# Redesigning a nanobody against a DUF2508 protein

The starting design is a 118-residue nanobody that sits against helices of its target, a DUF2508 domain-containing protein from Eubacteriales.

Target sequence: MDYLAWGEEYLLEADRLRARVRLLRCQAASFAEGSEADKLEERAQLLYSMYLDCLHVGNHLMRCGRLR

Starting design: EVQLVESGGGLVQPGGSLRLSCAASGYTVSSRPHGWYRQAPGKGREFVAAIGWLGGTNYADSVKGRFTISRDNSKNTVYLQMNSLRAEDTAVYYCAALDPSRDYTLYWGQGTQVTVSS

Backbone model:
């Protein structure tokens, strides 16, 4: 598996994670302030860290692949 | 079974340092993201820091430059190094782990008290 193929897999996973974070935050907004909204936001915060990981690693691998 | 046990809290003077530990069992810490949250009396629980499954870190603005999240895979433990502590850092600190295989459910420790007072 080359760097560009690895990078693309991480960037696809980042897109899925970003979509999931947006969904959780949208669901949280449908509740008034309270424990249900807080629980969803707490999940979204850690899921956002997974997104950032995949985005950072994916972008790095894409740079490595483009440099030959 | 998944368990998280926090330790290392205590009473410290402003400007002091503490290192919190979150010992995990039932899974490998490198397989999941972890976070530290804190709850001051009469307030909601707030995000402090996170470490991703690939090792990336991020922090709440209020703790950037003072707190460092890390992990030691050989001890299956996540850490929070807290330096330059302030009275506003007084809270119960909770470790959490996210399980992507269980609909992104969070597992929580029981918390450890940090008190910053002169």
């Amino acid at each position: 598996m080359d760097y560009l193929a690895w990078g693309e897999e991480y960037l696809l996973e980042a897109d899925r994670l970003r979509a999931r974070v947006r969904l959780l935050r949208c669901q949280a907004a449908s509740f008034a302030e309270g424990s249900e909204a807080d629980k969803l936001e707490e999940r979204a915060q850690l899921l956002y860290s997974m997104y950032l990981d995949c985005l950072h690693v994916g972008n790095h691998l894409m740079r490595c692949g483009r440099l030959r | 079974e998944v368990q998280l046990v926090e330790s290392g809290g205590g009473l410290v003077q402003p400007g002091g340092s503490l290192r919190l530990s979150c010992a995990a069992s039932g899974y490998t810490v490198s397989s999941r993201p972890h976070g530290w949250y804190r709850q001051a009396p009469g307030k909601g629980r707030e995000f402090v820091a996170a470490i991703g499954w690939l090792g990336g870190t991020n922090y709440a603005d209020s703790v950037k430059g003072r707190f460092t999240i890390s992990r030691d895979n050989s001890k299956n433990t996540v850490y929070l190094q807290m330096n330059s502590l302030r009275a506003e850092d007084t809270a119960v600190y909770y470790c959490a782990a996210l399980d992507p295989s269980r609909d992104y459910t969070l597992y929580w420790g029981q918390g450890t008290q940090v008190t910053v007072s002169s």

Numbering runs sequentially along each chain, not by an antibody scheme. The binder's CDR2 loop lies around target D53, CDR1 touches target M50, and CDR3 covers target R43, L46 and L47 and reaches R20. Binder framework residues Y37, R45, F47 and W108 gather around target E42 and Q45. All structures and binding effects here are computed, not measured.

## Step 1: L54G

Q: Does L54G improve binding to the target?

A: No, predicted binding is worse, and the mutation is dropped. Binder L54, in CDR2, rests against target Y10, D53 and V57, and its backbone hydrogen-bonds to D53. The glycine variant cannot be placed reliably; losing the side chain may cost contact and loosen the loop.

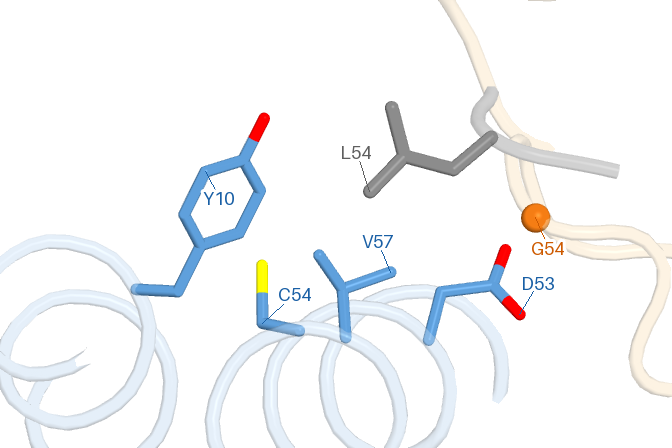
L54G is shown with target Y10, D53, C54 and V57, the old side chain in gray, the new in orange and target residues in blue. Throughout, dashed lines are the polar contacts of just the one model drawn; the text goes by what most predictions agree on, which may be fewer bonds.

## Step 2: P33A+G56S

Q: Should I expect P33A+G56S to boost binding?

A: Yes, a boost is predicted, and both mutations are kept. Binder position 33 touches target M50 either way. At position 56, serine retains glycine's backbone bond to target D53, nestles against L52 and D53, and adds hydrogen bonds to D53 and H56. Its small hydroxyl plausibly suits this polar patch, though the mutations are not separated.

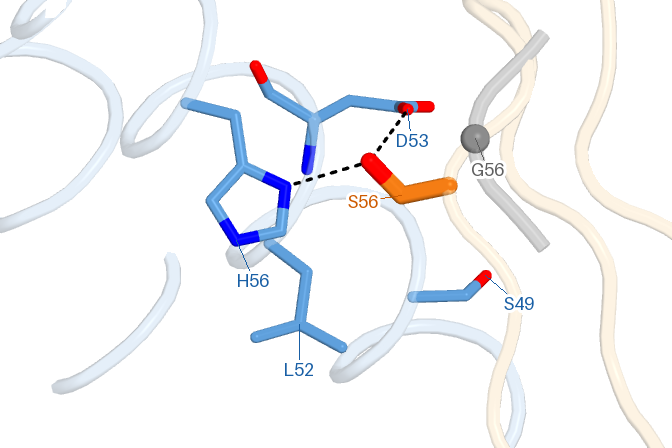
G56S is shown with target S49, L52, D53 and H56.

## Step 3: T57S

Q: What happens to affinity when T57S is introduced?

A: Predicted affinity holds steady, so T57 stays. Either residue only grazes target L52. Binder G52 gains a backbone hydrogen bond to target S49, and binder W53 meets target C54, without evident benefit.

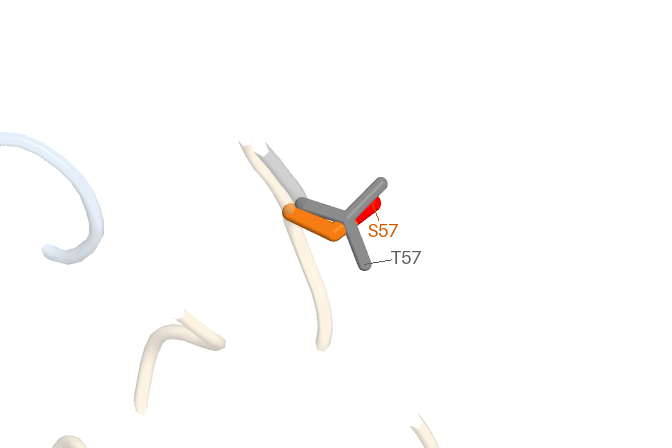
T57S is shown, with no target residue close enough to draw.

## Step 4: D99G

Q: Does D99G improve binding?

A: Yes, modelled binding improves, and G99 is carried forward. Neither residue at this CDR3 position holds a lasting target contact. Elsewhere, binder G52 bonds to target S49, while binder D103 loses its salt bridge to target R20. Glycine may let the loop settle differently, but the contacts do not clearly explain the gain.

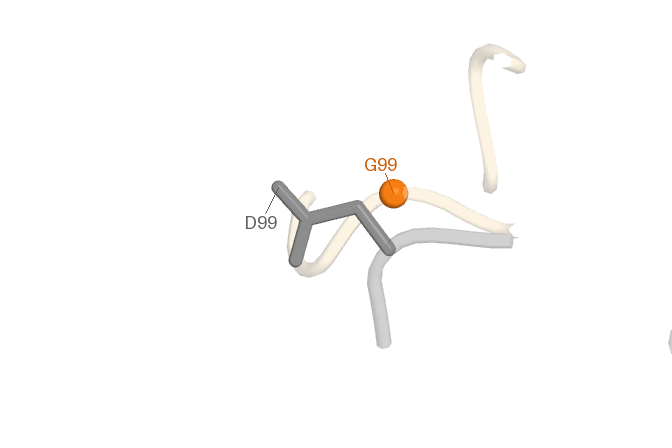
D99G is shown, with no target residue close enough to draw.

## Step 5: L106F

Q: Should I expect L106F to boost binding?

A: No, expect a large decline; L106 stays. This CDR3 leucine fits against target E42, R43 and L46. The variant has no dependable modelled position, so the rigid ring may be too bulky here.

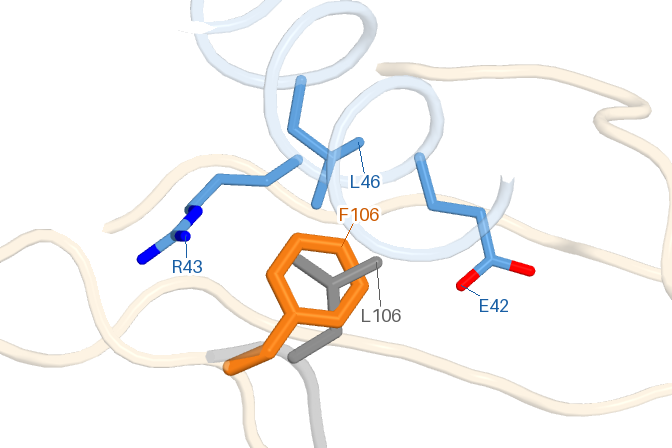
L106F is shown with target E42, R43 and L46.

## Step 6: T57S

Q: What happens to affinity when T57S is introduced with G99 in place?

A: Computed affinity is about the same, and T57 remains. Both residues merely brush target L52, suggesting that threonine's extra methyl group matters little.

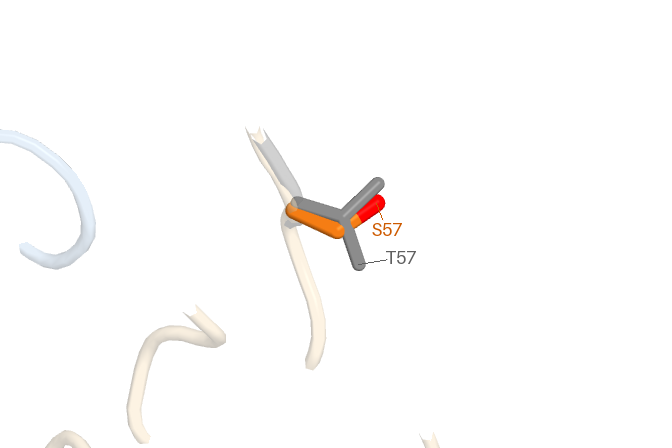
T57S appears with no target residue near enough to include.

## Step 7: T105S

Q: Does T105S improve binding?

A: No, it is predicted to be roughly neutral and is not kept. This CDR3 position only skims target R43, with either small hydroxyl side chain.

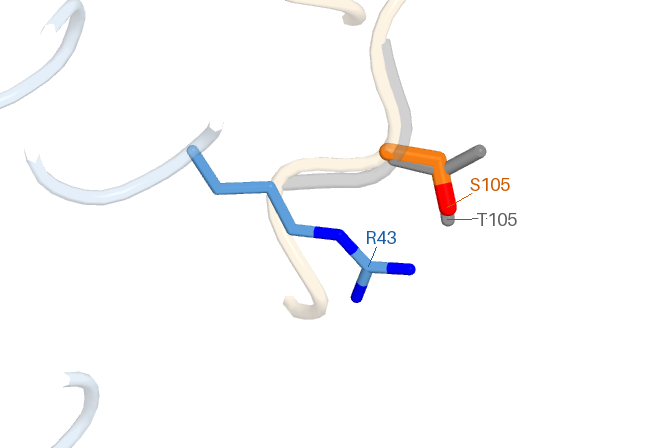
T105S is shown with target R43.

## Step 8: T105Y

Q: Should I expect T105Y to boost binding?

A: No, expect little change; T105 stays. Even the much larger tyrosine hardly reaches target R43, which suggests a position at the rim of the interface.

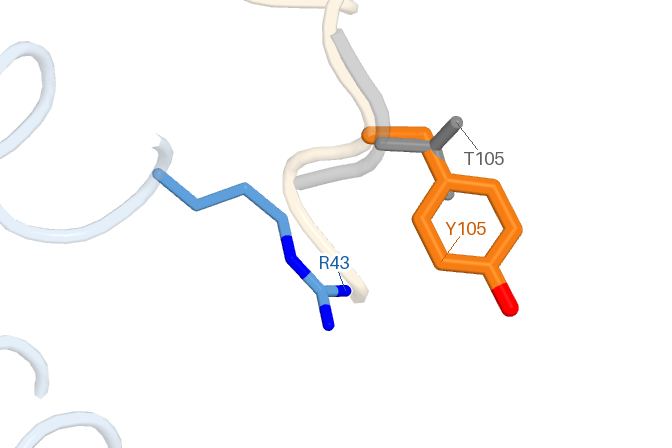
T105Y is shown with target R43.

## Step 9: A96I

Q: What happens to affinity when A96I is introduced?

A: Predicted affinity falls sharply, so A96 remains. At the base of CDR3, isoleucine presses on target L46, which alanine only grazes, and binder A50 and N58 gain contacts too. However, binder Y37 loses its contact with target L46 and its bond to the E42 backbone, and binder G52 loses target S49. The added bulk probably disturbs a better arrangement.

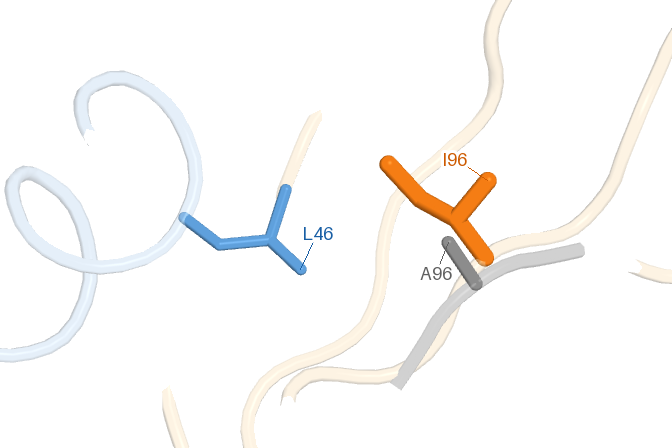
A96I is shown with target L46.

## Step 10: L54A+G99D

Q: Does L54A+G99D improve binding?

A: No, modelled binding is far worse, and both are dropped. A54 keeps leucine's contacts with target D53, and position 99 still has no stable partner. Binder D103 regains its salt bridge, but binder G52, N58 and Y104 lose contacts with target S49, L52 and R43, respectively. Undoing step 4 probably contributes; the share due to L54A is unknown.

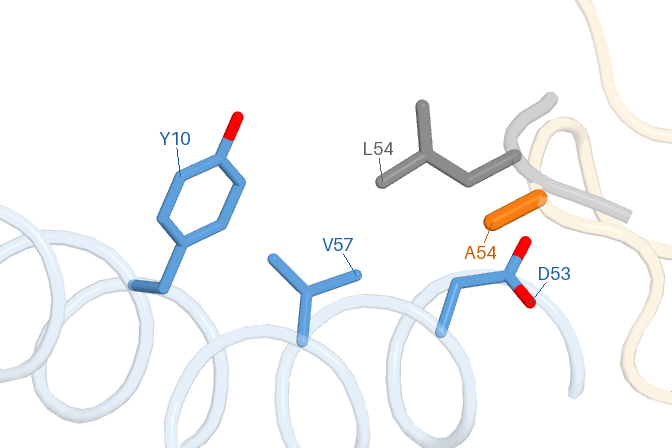
L54A is shown with target Y10, D53 and V57.

## Step 11: S56G+S101Q

Q: Should I expect S56G+S101Q to boost binding?

A: No, expect a decline; neither is kept. G56 retains only its backbone bond to target D53, giving up serine's other interactions with L52 and D53. Position 101, in CDR3, has no lasting contact either way. Binder L54 picks up target Y10 and C54, while binder G52 loses target S49. The missing hydroxyl at 56 is a likely cause, though not isolated.

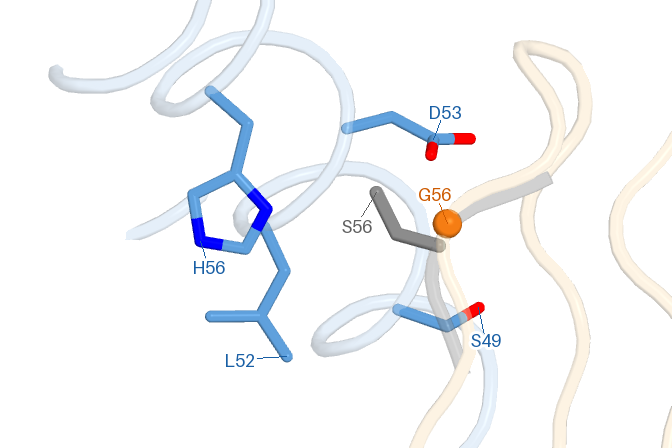
S56G is shown with target S49, L52, D53 and H56.

## Step 12: S56Y+Y104S

Q: What happens to affinity when S56Y+Y104S is introduced?

A: Computed affinity falls, and the pair is dropped. Y56 leans on target L52, D53 and H56 but lacks serine's side-chain hydrogen bonds. In CDR3, S104 trades tyrosine's coverage of target R20, R43 and L47 for a backbone bond to R43. Binder G52 again loses target S49. Either mutation could be responsible.

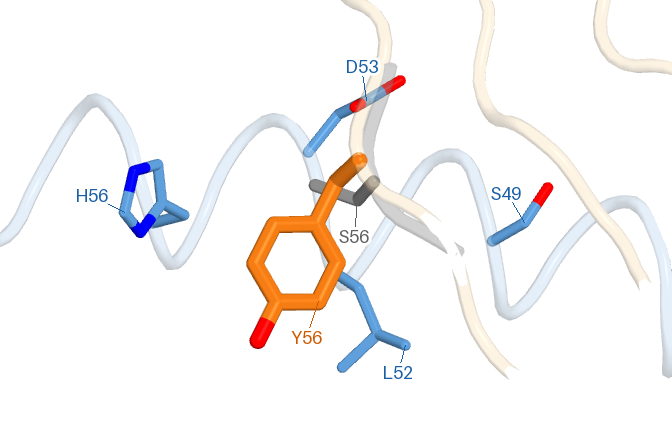
S56Y is shown with target S49, L52, D53 and H56.

## Step 13: N58W

Q: Does N58W improve binding?

A: Yes, predicted binding improves, making this the best design so far. The CDR2 asparagine touches only target L52. Tryptophan spreads across target Q45, Y48, S49 and L52 and hydrogen-bonds to the Q45 backbone. Its broad ring, which carries a hydrogen-bond donor, seems well matched to this helix face.

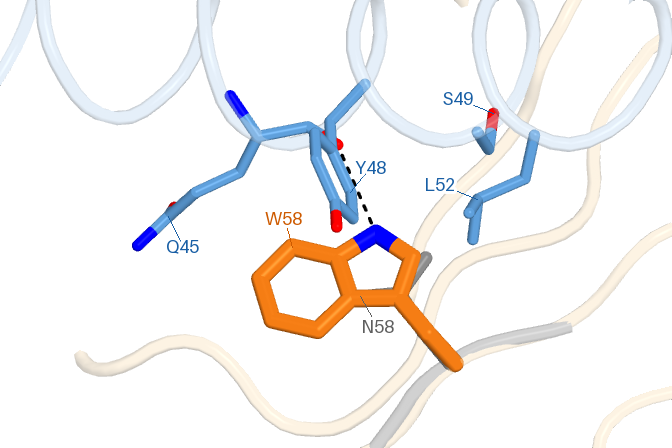
N58W is shown with target Q45, Y48, S49 and L52.

## Step 14: W53P

Q: Should I expect W53P to boost binding?

A: Yes, a boost is predicted, and P53 is kept. Proline still touches target M50 but gives up tryptophan's contact and backbone bond with target D53. Binder A33 also loses M50. These losses do not explain the gain; proline may stiffen CDR2 in a useful shape.

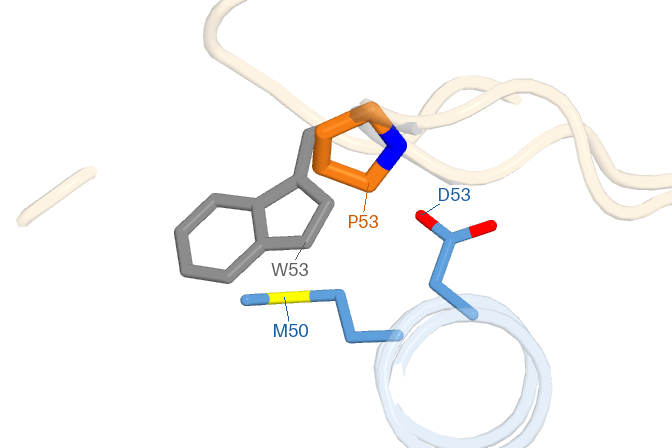
W53P is shown with target M50 and D53.

## Step 15: L98V

Q: What happens to affinity when L98V is introduced?

A: Modelled affinity falls, so L98 stays. Both residues at this CDR3 position meet target L46 and L47, and binder A33 regains target M50. No lost contact accounts for the decline, but the shorter valine may fill this hydrophobic patch less snugly.

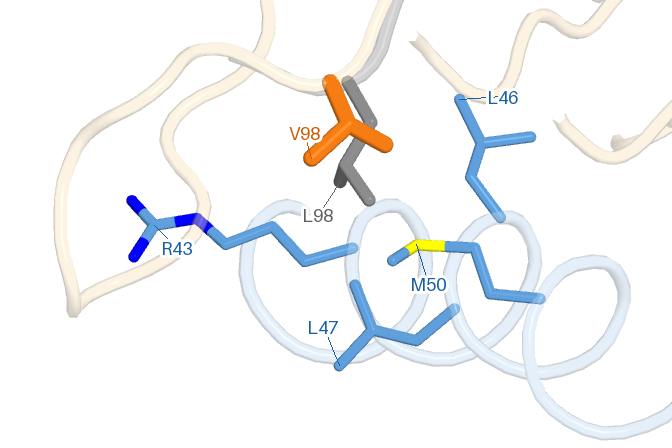
L98V is shown with target R43, L46, L47 and M50.

## Step 16: W58S+L98W

Q: Does W58S+L98W improve binding?

A: No, predicted binding is far worse, and both are dropped. The variant cannot be positioned with confidence. W58S removes the ring lying along target Q45, Y48, S49 and L52, while L98W may crowd target L46 and L47. Their effects cannot be separated.

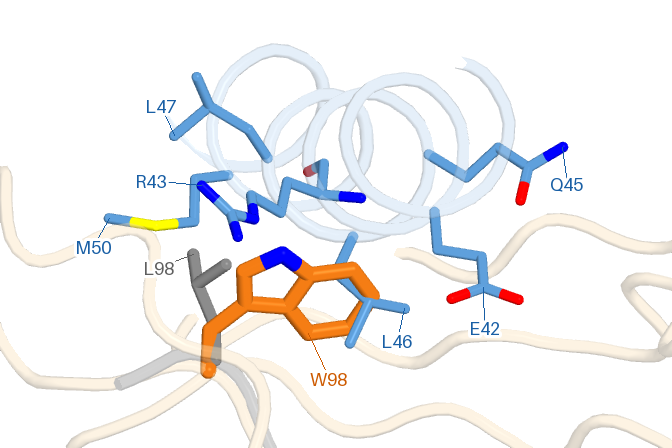
L98W, with the variant laid onto the earlier design's pose, is shown with target E42, R43, Q45, L46, L47 and M50.

## The final design

The best design overall carries P33A+W53P+G56S+N58W+D99G. It is predicted to bind far better than the start, and its interface is modelled with confidence.

Final sequence: EVQLVESGGGLVQPGGSLRLSCAASGYTVSSRAHGWYRQAPGKGREFVAAIGPLGSTWYADSVKGRFTISRDNSKNTVYLQMNSLRAEDTAVYYCAALGPSRDYTLYWGQGTQVTVSS

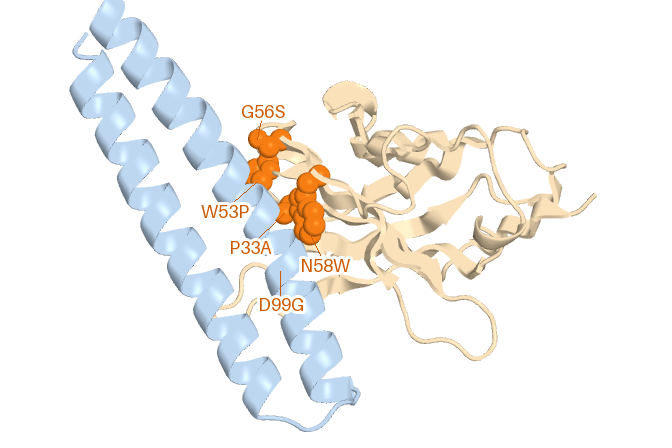
The whole final complex is shown with the target pale blue, the binder pale orange and side chains that differ from the start as orange spheres.

## What this target wants from a binder

In CDR2, the predictions favor a broad aromatic, W58, along the target helix from Q45 to L52, and a small hydrogen-bonding residue, S56, beside target D53 and H56, although position 56 is only ever changed in pairs. They also favor P53 against target M50 and keeping L54 beside target D53.

In CDR3, they favor medium-sized leucines at 98 and 106 around target L46, glycine at 99, and a small alanine at 96. The best design also retains aromatic Y104 across target R20, R43 and L47. Its unmutated framework residues Y37, R45, F47 and W108 hold target E42 and Q45, with binder R45 supplying a salt bridge.

The mutations tried at binder positions 57 and 105 make little predicted difference. The predictions argue against adding bulk at 96 or 106, shortening L98, and stripping the side chain from L54.